The target is a SEC-C motif-containing protein from Carnobacterium, or possibly one domain of it. Its site is a mostly helical surface where aromatic side chains lie among charged ones.

Target sequence: MKRIVKYANALARLYGVVQFEKVVEIYNSQNKTKWTLEKAKIAIQADKEALEKDFIYLHRDWIVHETVLEEDTFDELVVNQQSKPFYIPEQDELLKRTNEFYEEETKEYLNLKEYITTKVVEGDSFIAEMISDDIRGHCLYGFSLDYALREFNFREVRFKSKEQMDKVAQLIIELANHTRIRENNGFTPAELHEQMIKSESSLSDKPVIKKVGRNDPCPCGSGKKYKKCCLNKV

The starting binder, an 83-residue minibinder: SRLEEAARILREFGPDIFPDEIFEELLELLENGEVEEFAKVFRRFRGRQMRRTYRRHGFEDEAAVEELFELRRLYDLIFRALQ

The binder faces the site with its third and fourth helices and the loop between them. Each candidate makes one or more swaps in the incumbent, the best design so far, and is compared with it. All structures and binding changes here are computed, not measured.

What's the binding outcome of R72N? A large predicted reduction. On the fourth helix, binder Arg72 forms salt bridges with the target's Asp134 and Glu151 and lies against its Phe154. Asparagine, short and neutral, only grazes the acids. This patch appears to need a long, positively charged side chain.

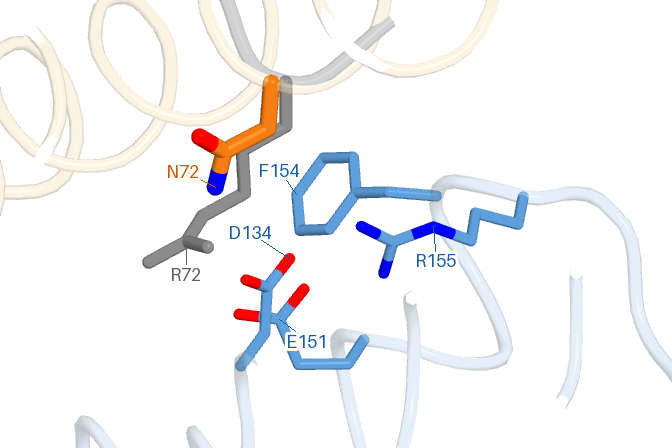
R72N beside target Asp134, Glu151, Phe154 and Arg155, with the old side chain gray, the new one orange and the target's residues blue. Dashes in these pictures mark polar contacts in a single prediction; only those that persist from model to model count as bonds in the text.

Does R48Y+R55H+D76E+R80N render the binder less effective at binding the target? Yes, far less, by prediction. In the incumbent, binder Arg48 pairs with target Glu66 and Glu70, Arg55 rests on target Glu71, Asp76 pairs with target Arg155, and Arg80 with target Asp124. The candidate has no reliable modelled placement, so its contacts are unknown. Removing arginines that face acids is a plausible cause, but no single swap can be blamed.

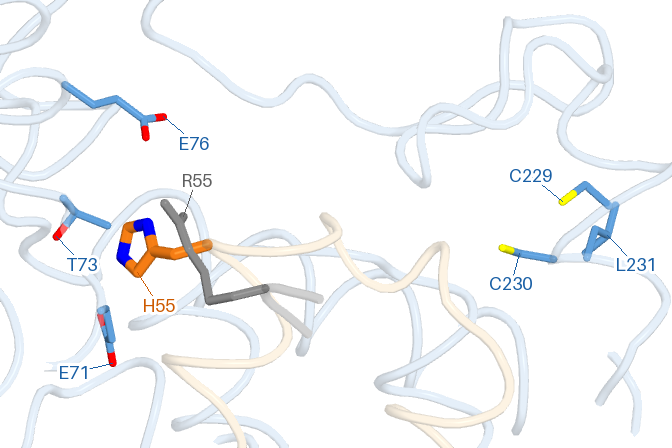
R55H with target Glu71, Thr73, Glu76, Cys229, Cys230 and Leu231.

Does F59W improve binding, or is it a liability? It improves predicted binding. In the connecting loop, binder Phe59 packs against target His138 and Tyr147. Tryptophan preserves that packing and adds a hydrogen bond to the backbone of target Gly142. Its ring NH, a donor that phenylalanine lacks, probably explains the gain. This candidate becomes the incumbent.

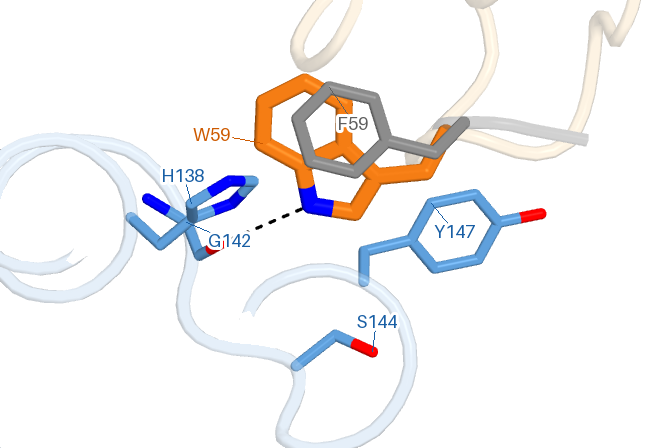
F59W with target His138, Gly142, Ser144 and Tyr147.

What's the binding outcome of L68Y? A predicted reduction. Neither leucine nor tyrosine at this fourth-helix position touches the target consistently, yet binder Trp59 loses its hydrogen bond to target Gly142. The bulkier ring may disturb the binder's own packing and shift the loop.

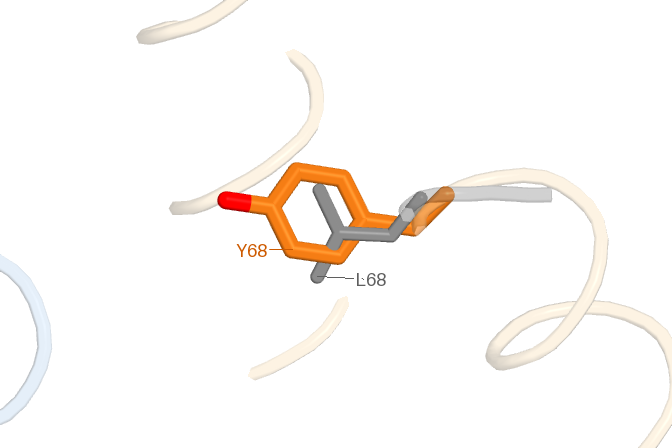
L68Y, with no target residue near enough to draw.

Does E60D+V65I+F69Y+R80V make the binder less effective? Yes, much less in the model. The binder's loop position 60 gives up a faint touch on target Tyr147. On the fourth helix, Ile65 still meets target Tyr147, and Tyr69 still meets target Arg150 and Phe154. Binder Val80 keeps target Phe126 but loses arginine's salt bridge to Asp124 and its packing on Ile127. That is the likeliest cause, though it is not isolated.

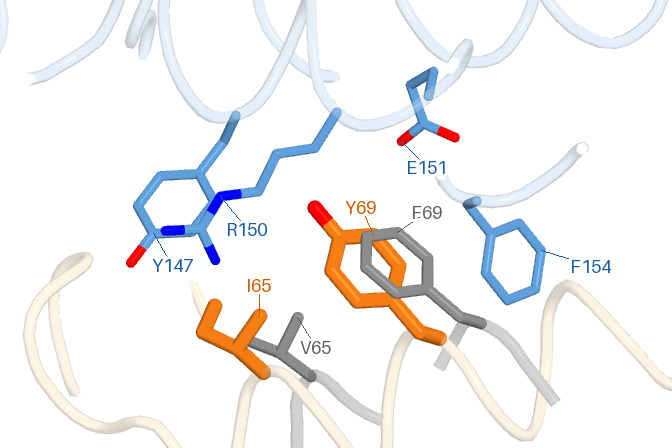
F69Y and V65I with target Tyr147, Arg150, Glu151 and Phe154.

Does K40L+R48H+M50T+R80I improve binding, or is it a liability? It's a large predicted liability. On the binder's third helix, Leu40 retains contact with target Phe101, His48 trades salt bridges for a hydrogen bond to target Glu70, and Thr50 leaves target Gly137 and His138 for Tyr141. Binder Ile80 lets go of target Asp124 and Ile127. Lost charge pairing and altered packing may both contribute.

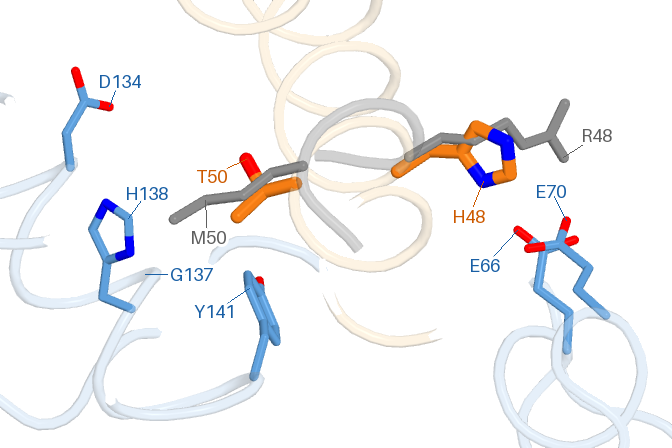
M50T and R48H with target Glu66, Glu70, Asp134, Gly137, His138 and Tyr141.

What's the binding outcome of R46K? No meaningful shift is predicted. On the third helix, lysine keeps the salt bridge to target Asp134 and avoids arginine's close approach to the like-charged target Arg155, while binder Glu62 loses a hydrogen bond to target Tyr147. Either positive residue seems to serve, and the incumbent stays.

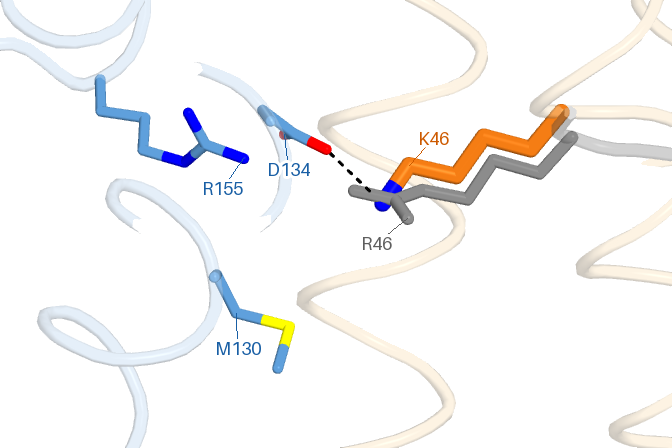
R46K with target Met130, Asp134 and Arg155.

Does R56K render the binder less effective? No; it is predicted to be about equally effective. Neither residue, late in the third helix, makes a lasting target contact, and the charge is conserved.

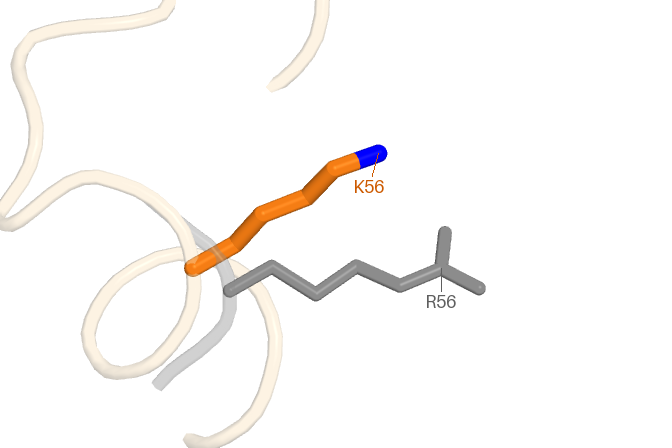
R56K, with no target residue within drawing range.

Does R51H+R55A+E60D+R80L help binding, or is it a liability? It's a severe liability in the model. Binder His51 still packs against target Thr67 and Tyr141 but forfeits the salt bridges to Glu70 and Glu71. Binder Ala55 loses target Glu71 and Glu76, and Leu80 holds only target Phe126. Binder Asp60, like the glutamate before it, merely brushes target Tyr147. Together, the losses suggest that packing alone cannot replace charge pairing here.

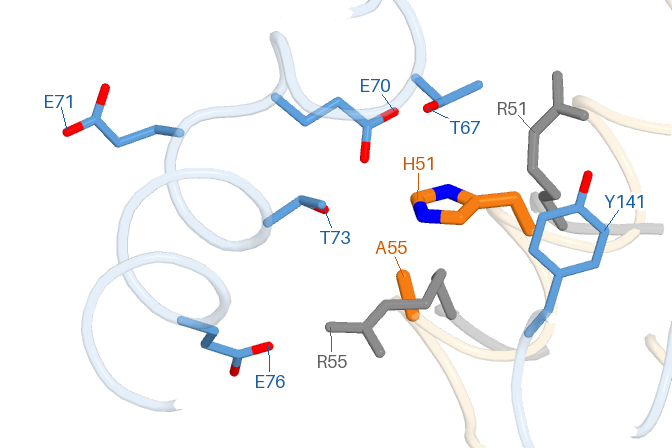
R51H and R55A with target Thr67, Glu70, Glu71, Thr73, Glu76 and Tyr141.

What's the binding outcome of R46K+R55H+Y75L+F79W? A computed reduction. Binder Lys46 keeps target Asp134, but His55 drops the salt bridge to target Glu76. On the fourth helix, Leu75 loses tyrosine's contact with target Met130, while Trp79 spans target Phe126 and Met130. Packing around binder Met50 and Tyr54 also rearranges. R46K is neutral alone, so the cost probably lies among the other swaps.

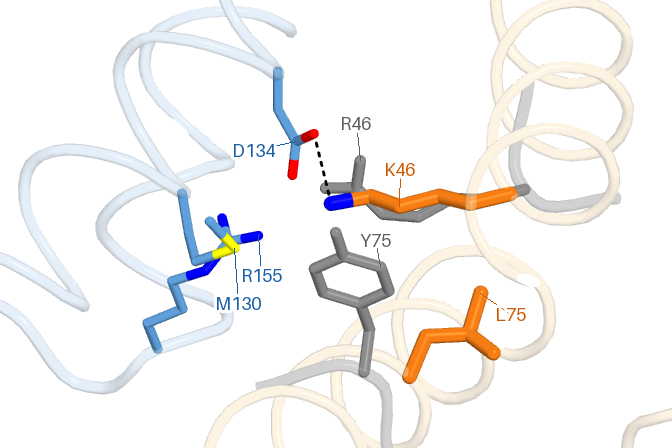
R46K and Y75L with target Met130, Asp134 and Arg155.

Does F69L render the binder less effective? Yes, less effective by prediction. Binder Phe69 lies against target Arg150 and Phe154, whereas leucine reaches only Phe154. A broad, flat ring probably covers this stretch better than a smaller, branched chain.

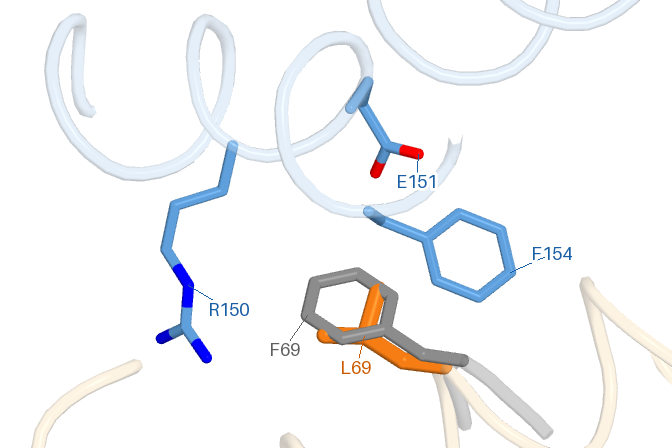
F69L with target Arg150, Glu151 and Phe154.

Does R46K+M50L+Y54S+E60A improve binding, or is it a liability? It improves modelled binding. Binder Lys46 keeps target Asp134, and Leu50 adds target Tyr141 to methionine's contacts with Gly137 and His138. Binder Ser54 gives up target Tyr141 but stays on Gly142, and Ala60 sheds a marginal contact. Binder Arg55 now packs on target Tyr141 and hydrogen-bonds to the backbone of Leu140 and Tyr141, although binder Glu62 loses target Tyr147 and Arg150. The small serine may make room for Arg55, but no swap can take sole credit. All four carry forward in the new incumbent.

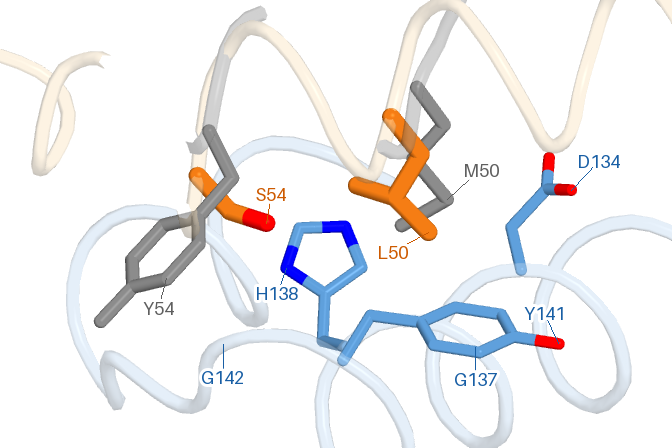
M50L and Y54S with target Asp134, Gly137, His138, Tyr141 and Gly142.

What's the binding outcome of R56K in this incumbent? No meaningful predicted shift. Binder Arg56 now hydrogen-bonds to the backbone of target Glu70, and lysine loses that link. New bonds from binder Arg48 to target Glu66 and from Ser54 to the target's Tyr141 backbone may compensate. Arginine stays.

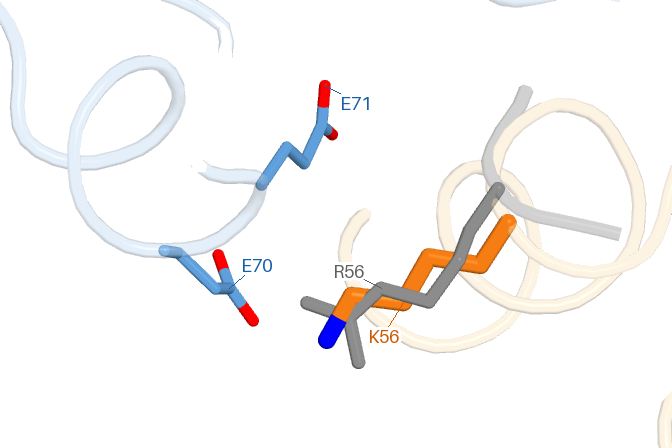
R56K with target Glu70 and Glu71.

Does Y75F render the binder less effective? No; it is about as effective in the model. Both rings rest on target Met130, suggesting that the hydroxyl is dispensable. Elsewhere, binder Arg52 gains a salt bridge to target Glu70 and Arg55 loses its bond to target Leu140. The swap is not kept.

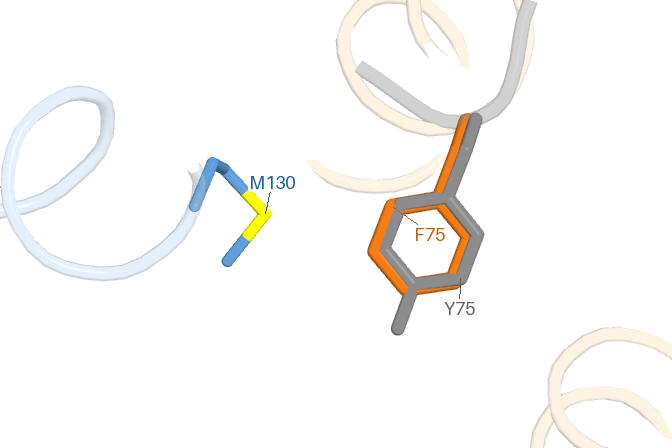
Y75F with target Met130.

Does L77E improve binding, or is it a liability? Neither; it's predicted to be neutral. This fourth-helix position has no persistent target contact with either residue, which may be why the added charge is tolerated.

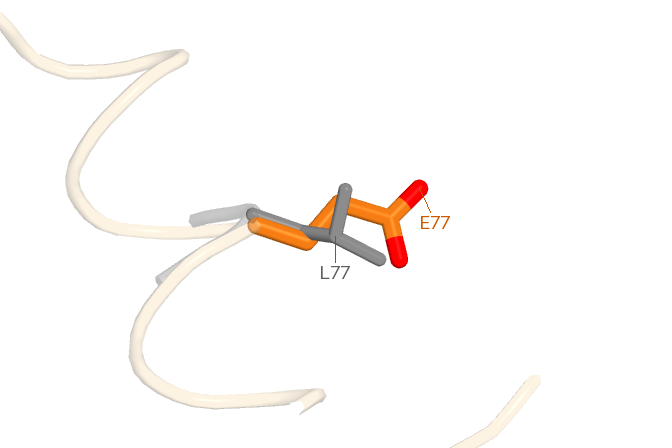
L77E, with no target residue close enough to show.

The best design overall carries R46K+M50L+Y54S+F59W+E60A. It is predicted to bind far better than the start, with a confidently modelled interface.

Final sequence: SRLEEAARILREFGPDIFPDEIFEELLELLENGEVEEFAKVFRRFKGRQLRRTSRRHGWADEAAVEELFELRRLYDLIFRALQ

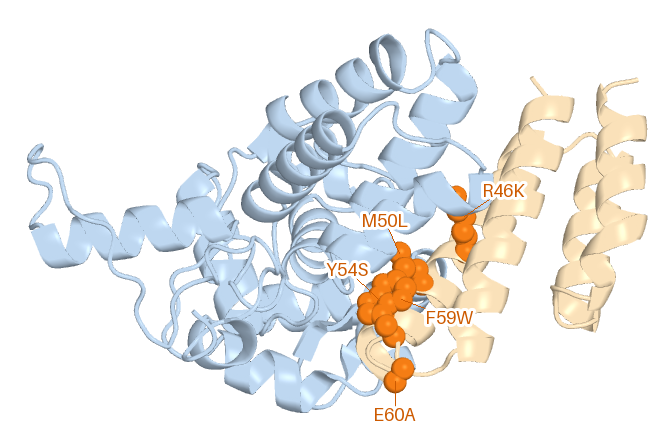
The final complex, with the target pale blue, the binder pale orange and the side chains that differ from the start as orange spheres.

What does this target want from a binder? The predictions favor long, positive side chains opposite its acids. The clearest case is binder Arg72, between target Asp134 and Glu151. They also favor keeping binder Arg48 and Arg51 near target Glu70, Arg55 at target Tyr141, and Arg80 at target Asp124, though these are only tested in combinations. Binder position 46 accepts lysine or arginine.

The predictions also favor aromatic rings on the binder: tryptophan at 59 for packing and a hydrogen bond, phenylalanine at 69 against target Arg150 and Phe154, and tyrosine or phenylalanine at 75 against target Met130. Binder Leu50, Ser54 and Ala60 are favored as a group, while positions 56 and 77 tolerate the swaps tried. The changes to avoid are stripping charge from the paired arginines, replacing the ring at 69 with leucine, and putting tyrosine at 68, where even a residue away from the target can weaken predicted binding.